The target is a DUF2171 domain-containing protein from Deinococcus, and the sequence shown may be one domain of it. The site is made mostly of strands and loops, with small hydrophobic side chains lying near charged ones.

Target sequence: MTSPNTPNAGDPVPTDPRIQPGMAIICSDGTVYGLADGTEREYLRTAPTVDNRRHFIPLSEVARVEDAVYLRLDHRQLLEIL

The binder is an antibody Fv, with VH and VL each numbered sequentially along the chain shown.

Starting design: VH: QVQLTESGPGLVAPSQSLSITCTVSGFSLNTPMIHWVRQPPGKGLEWLVVIEGDDRKWYNSALKSRLSISKDNSKSQVFLKMNSLQTDDTAMYYCARLLSYFYWGQGTTLTVSS VL: DIELTQSPATLSVTPGDSVSLSCRASQSISSLLHWYQQKSHESPRLLIKYASTLESGIPSRFSGSGSGTDFTLSINSVETEDFGMYFCQQVVKLRLTFGGGTKLEIK

All structures here are computed, and each verdict rests on a prediction, not a measured affinity. Every step is compared with the parent sequence, the best design up to that point.

What does VL L94Q, in CDR-L3, do to the starting design? It is predicted to weaken binding. The leucine rests against target I26 and G30, with a backbone hydrogen bond to G30. The glutamine variant cannot be placed reliably, but a polar amide plausibly makes a poor neighbour for an isoleucine.

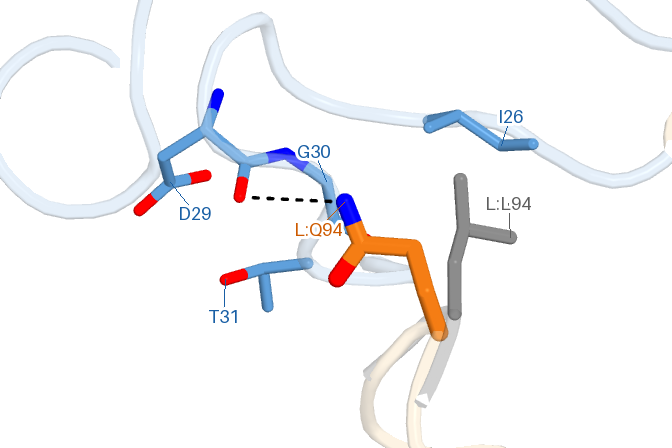
VL L94Q near target I26, D29, G30 and T31, with the old side chain in gray, the new one in orange and the target's residues in blue. Only one of the repeated predictions is pictured each time, with dashes for its possible hydrogen bonds; the discussion ignores those that don't recur across predictions.

How does VH W58K + L99F, in CDR-H2 and CDR-H3, fare? The pair scores below the parent sequence. VH W58 lies over target D29 and G30, while VH L99 meets the hydrophobic patch of target A24, I26 and V32. Losing a broad ring or crowding that patch could each hurt, but the variant's pose is too uncertain to tell.

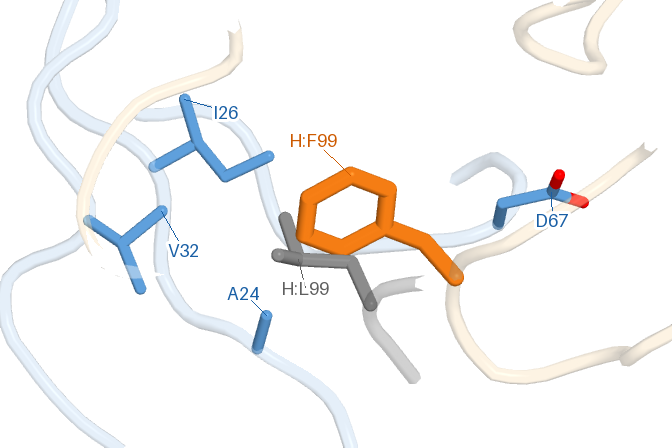
VH L99F with target A24, I26, V32 and D67.

What happens with VL V92Y, in CDR-L3? Predicted binding is greatly improved. Valine offers only a backbone hydrogen bond to target V32. Tyrosine keeps it and also lies against target T31, and that added surface probably helps. Elsewhere, VH M33 gains contact with target Y70, VH E52 loses its hydrogen bond to that residue, and VH L99 slips off target A24 and I26. The substitution joins the parent sequence.

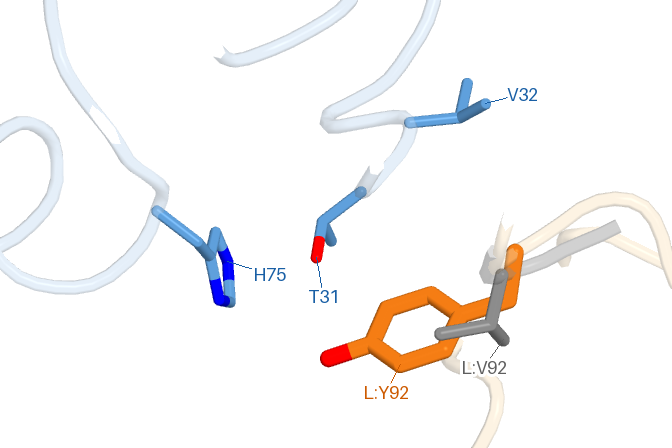
VL V92Y with target T31, V32 and H75.

How does VH P32H, in CDR-H1, compare? Predicted binding is essentially unchanged, so proline stays. Histidine presses against target D67, which proline only grazes, and VH L99 regains target A24. Losses may offset this: the salt bridge from VH R97 to target D67 goes, as do the VH G53 backbone hydrogen bond to target E66 and the contact of VH M33 with target Y70.

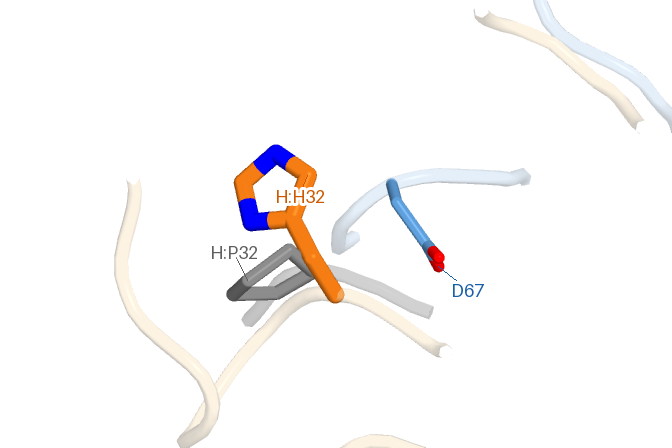
VH P32H beside target D67.

What about the neighbouring substitution, VH T31K? It ranks about level and is not kept. Threonine touches target E66 and makes a backbone hydrogen bond with target D67, whereas lysine merely brushes both. A positive charge near acids looks attractive, but no salt bridge forms here.

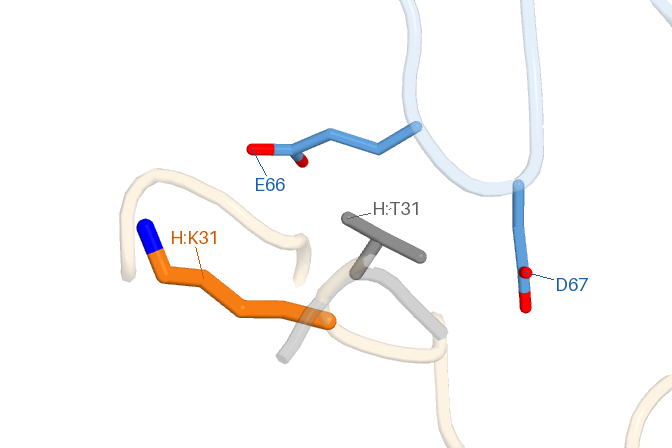
VH T31K with target E66 and D67.

What comes of VH R97K + VL S31G, in CDR-H3 and CDR-L1? This variant is a better predicted binder and becomes the parent sequence. Lysine preserves arginine's salt bridge to target D67, while glycine gives up serine's faint contact with target V50. In CDR-H1, VH F27 now meets target D67 and VH L29 meets target E66 and D67, as VH T31 stops packing against E66. That rearrangement may explain the gain, though neither substitution can be credited alone.

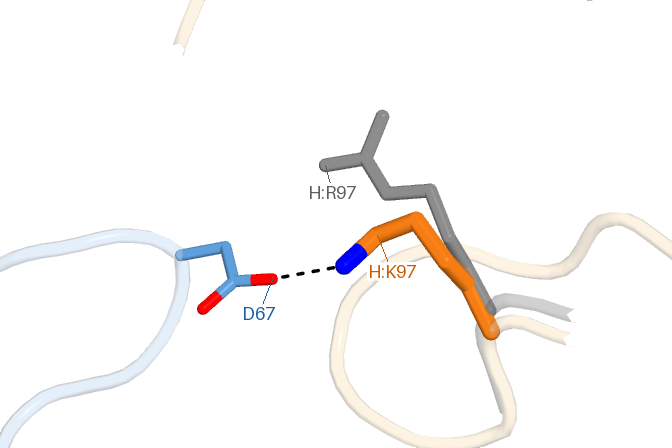
VH R97K beside target D67.

Where does VH P32A land? It scores about the same, and the parent sequence stands. Alanine, like proline, hardly reaches target D67. VH T31 recovers its contacts with target E66 and D67, and the VH D54 backbone hydrogen-bonds to E66, but VH F27 and L29 lose their hold. The loop seems to have comparable ways of meeting these acids.

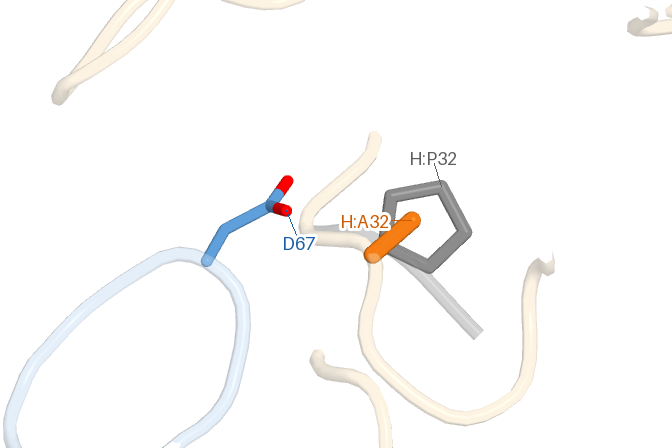
VH P32A beside target D67.

What is the effect of VH G53R + D54Y, both in CDR-H2? The variant is a far poorer predicted binder. Arginine leans on target E66 without a salt bridge, replacing glycine's backbone hydrogen bond. Tyrosine still lies against target R64 but cannot pair with its charge as aspartate does. Both polar links give way to simple packing, a likely cause of the drop.

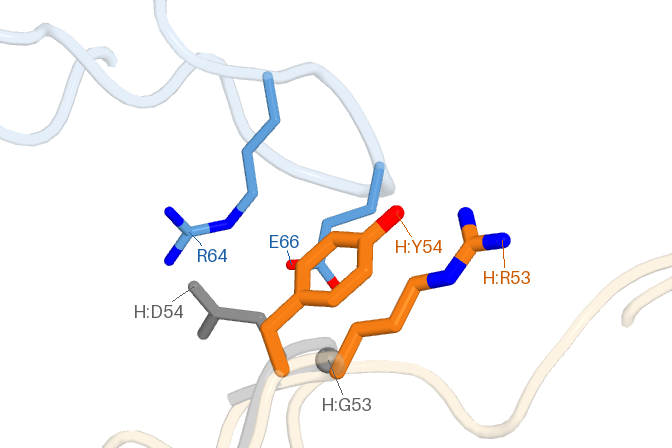
VH G53R + D54Y with target R64 and E66.

How does VH F27N + L99Y, in CDR-H1 and CDR-H3, turn out? It ranks much lower. Asparagine loses the phenylalanine's contact with target D67. Tyrosine touches target A24 as well as V32, which leucine already reaches. The lost ring or a poor fit of the bulkier tyrosine could be responsible, and an extra contact does not rescue the pair.

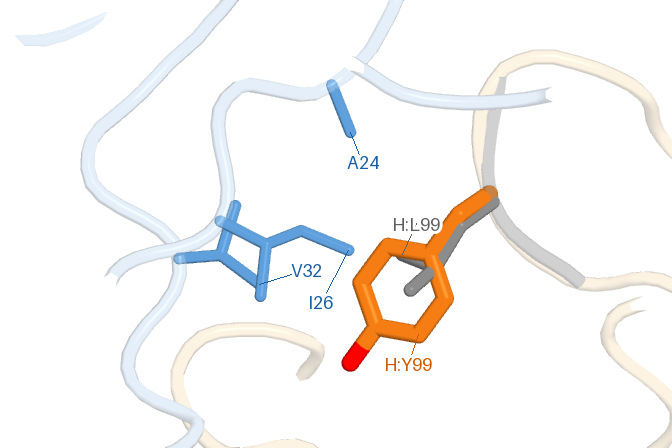
VH L99Y with target A24, I26 and V32.

What follows from VH W58Y + Y101R, in CDR-H2 and CDR-H3? Predicted binding is sharply reduced. In the parent sequence, the tryptophan covers target D29 and G30 and the tyrosine rests on target D67. One ring shrinks and the other is removed, but without a dependable pose the loss cannot be traced to either.

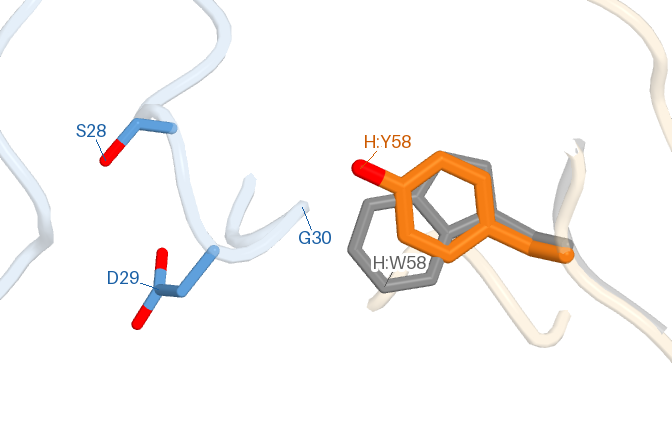
VH W58Y with target S28, D29 and G30.

What does VH S100T + VL Y92W, in the two CDR3 loops, do? It scores far below the parent sequence. Threonine retains serine's contact with target M23 and its hydrogen bonds to the backbone of target A24 and D67. Tryptophan retains tyrosine's contacts with target T31 and V32 and adds target H75. These contacts do not explain the result, although both side chains are larger and may fit less comfortably.

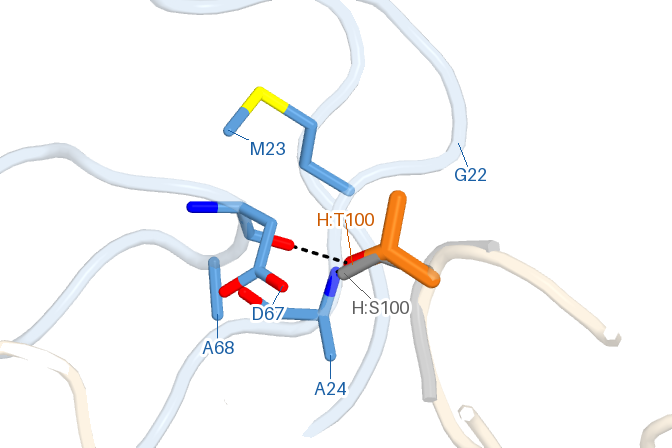
VH S100T with target G22, M23, A24, D67 and A68.

How does VL L32I + L94S, in CDR-L1 and CDR-L3, perform? The pair is predicted to weaken binding severely. VL L32 normally sits against target V32, and VL L94 against target I26 and G30. Isoleucine branches differently, and serine is small and polar, so either could spoil the hydrophobic fit. The variant's pose remains unresolved.

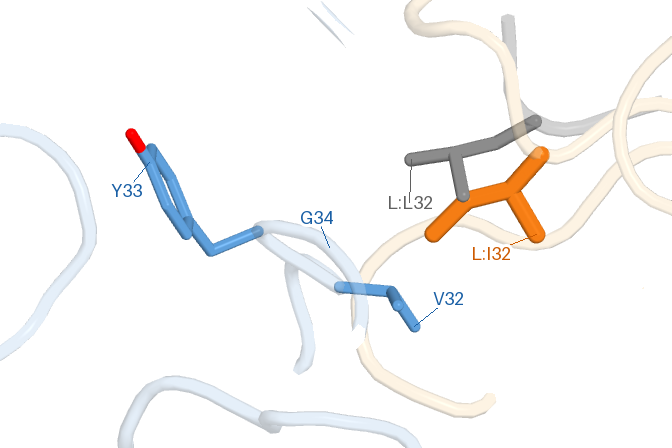
VL L32I, laid onto the earlier design's pose, with target V32, Y33 and G34.

What about VL L94H by itself? It ranks far lower. Histidine keeps both the packing and the backbone hydrogen bond at target G30 but loses target I26, and VH M33 parts from target Y70. Together with the glutamine result, this suggests that leucine's nonpolar contact with I26 matters, and that the backbone bond alone is not enough.

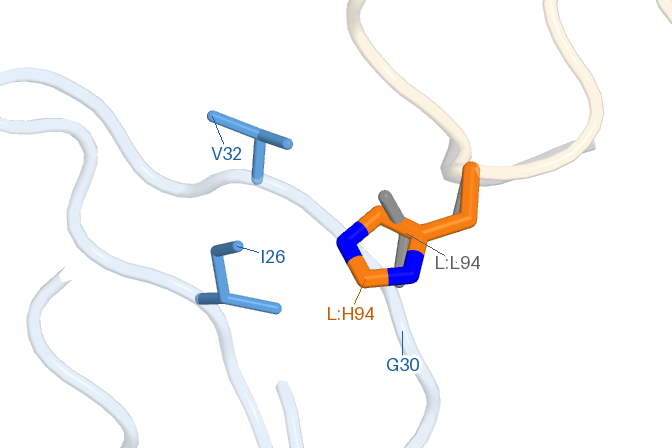
VL L94H with target I26, G30 and V32.

What is the result of VH L29Y, in CDR-H1? Predicted binding barely moves, and leucine is retained. Leucine touches target E66 and D67, tyrosine only D67. The E66 contact therefore appears dispensable at this position.

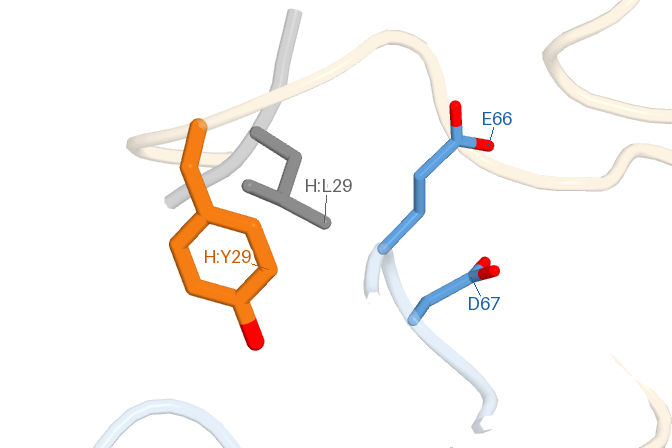
VH L29Y with target E66 and D67.

How does VH R56K, in CDR-H2, compare? The two designs rank about equally, so arginine stays. Both side chains hydrogen-bond to the backbone of target S28. Lysine avoids arginine's close approach to the like charge of target R64, but this brings no evident benefit.

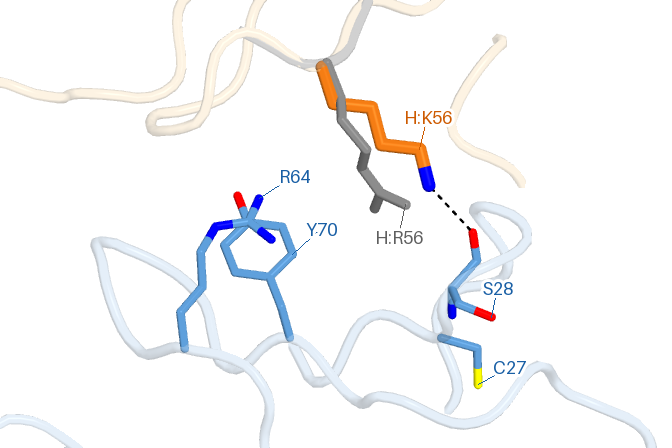
VH R56K with target C27, S28, R64 and Y70.

What happens with VH E52D + S100N, in CDR-H2 and CDR-H3? Predicted binding falls steeply. The glutamate forms a salt bridge with target R64 and lies against target Y70, while the serine touches target M23 and bonds to the backbone of target A24 and D67. Aspartate may be too short, or asparagine too large. With no trustworthy pose, both remain guesses.

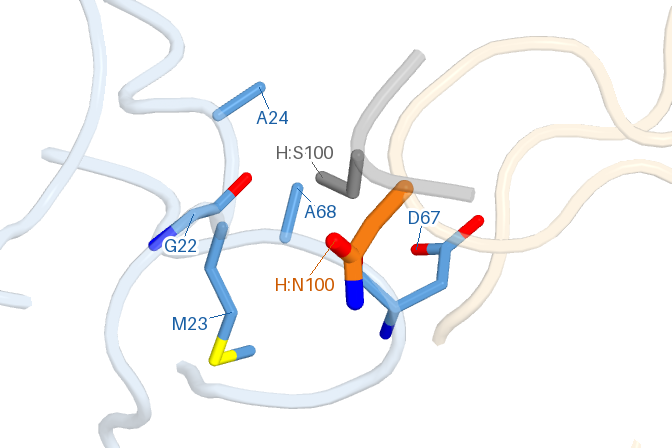
VH S100N with target G22, M23, A24, D67 and A68.

What does VL L96M, in CDR-L3, bring? It scores above the parent sequence and is carried forward. Neither leucine nor methionine makes steady contact with the target, so the effect is presumably indirect. VH L99 regains target A24 and I26, while VH S100 loses target M23. The flexible methionine may let the neighbouring CDR-H3 settle better on the hydrophobic patch.

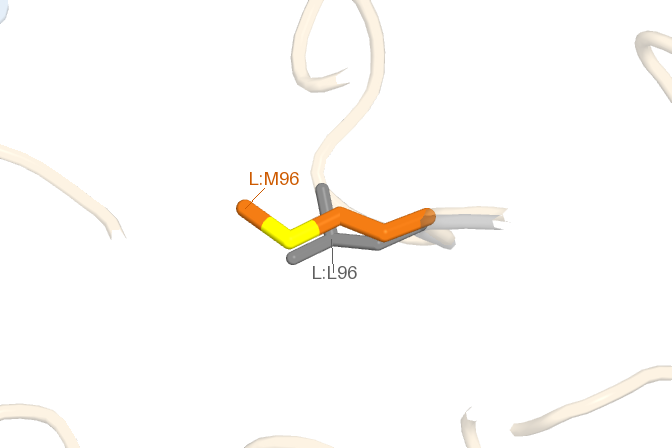
VL L96M, with no target residue close enough to be drawn.

How does VH L99M + Y101R, both in CDR-H3, fare? It is a much poorer predicted binder. Methionine keeps target A24 and I26 and adds V32. Arginine, despite its charge, loses tyrosine's contact with target D67, and VH F27 and L29 also come away from the acidic loop. Y101R appears in two sharply lower pairs, which makes it a suspect, but it is never tested alone.

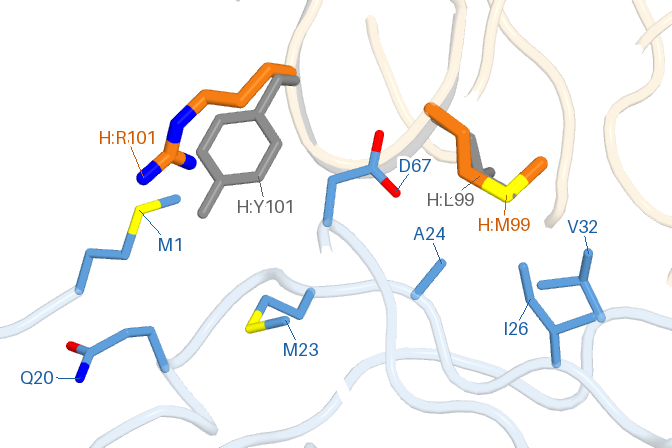
VH L99M + Y101R with target A24, I26, V32 and D67 among the residues drawn.

The best design overall carries VH R97K and VL S31G + V92Y + L96M. It ranks far above the starting design, and its interface is predicted with confidence.

Final design: VH: QVQLTESGPGLVAPSQSLSITCTVSGFSLNTPMIHWVRQPPGKGLEWLVVIEGDDRKWYNSALKSRLSISKDNSKSQVFLKMNSLQTDDTAMYYCAKLLSYFYWGQGTTLTVSS VL: DIELTQSPATLSVTPGDSVSLSCRASQSISGLLHWYQQKSHESPRLLIKYASTLESGIPSRFSGSGSGTDFTLSINSVETEDFGMYFCQQVYKLRMTFGGGTKLEIK

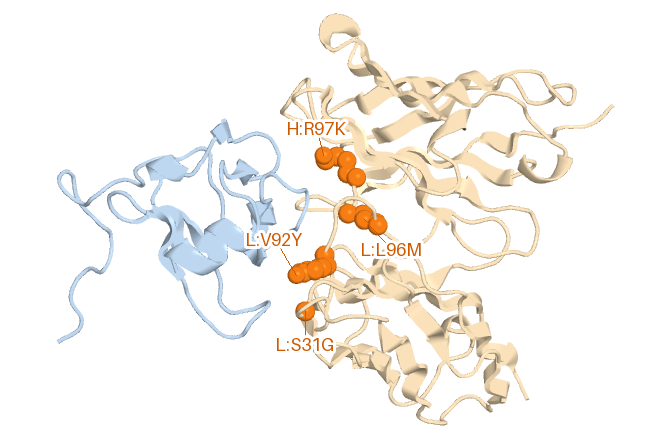
The whole final complex, with the target in pale blue, the binder in pale orange and the side chains that differ from the start as orange spheres.

Against this target, the predictions favor hydrophobic packing flanked by well-placed polar links. Around target A24, I26 and V32, they favor leucines at VL 94, VL 32 and VH 99, with the clearest evidence at VL 94. The target loop from D29 to T31 takes tyrosine at VL 92, tryptophan at VH 58 and a hydrogen bond from VL K93, with backbone bonds from CDR-L3 to target G30 and V32. Methionine at VL 96 seems to help from behind the interface.

On the charged side, the favored design pairs target R64 with the acids VH E52 and D54. It surrounds target D67 with a positive charge at VH 97, a small hydrogen-bond donor at VH 100 and a ring at VH 101. Most of these preferences rest on paired substitutions and are tentative, while VH 29, 31, 32 and 56 tolerate the changes tried. The predictions argue against polar residues at VL 94, against enlarging VH S100 and VL Y92 together, and against giving up an existing contact merely to put a positive charge near an acid.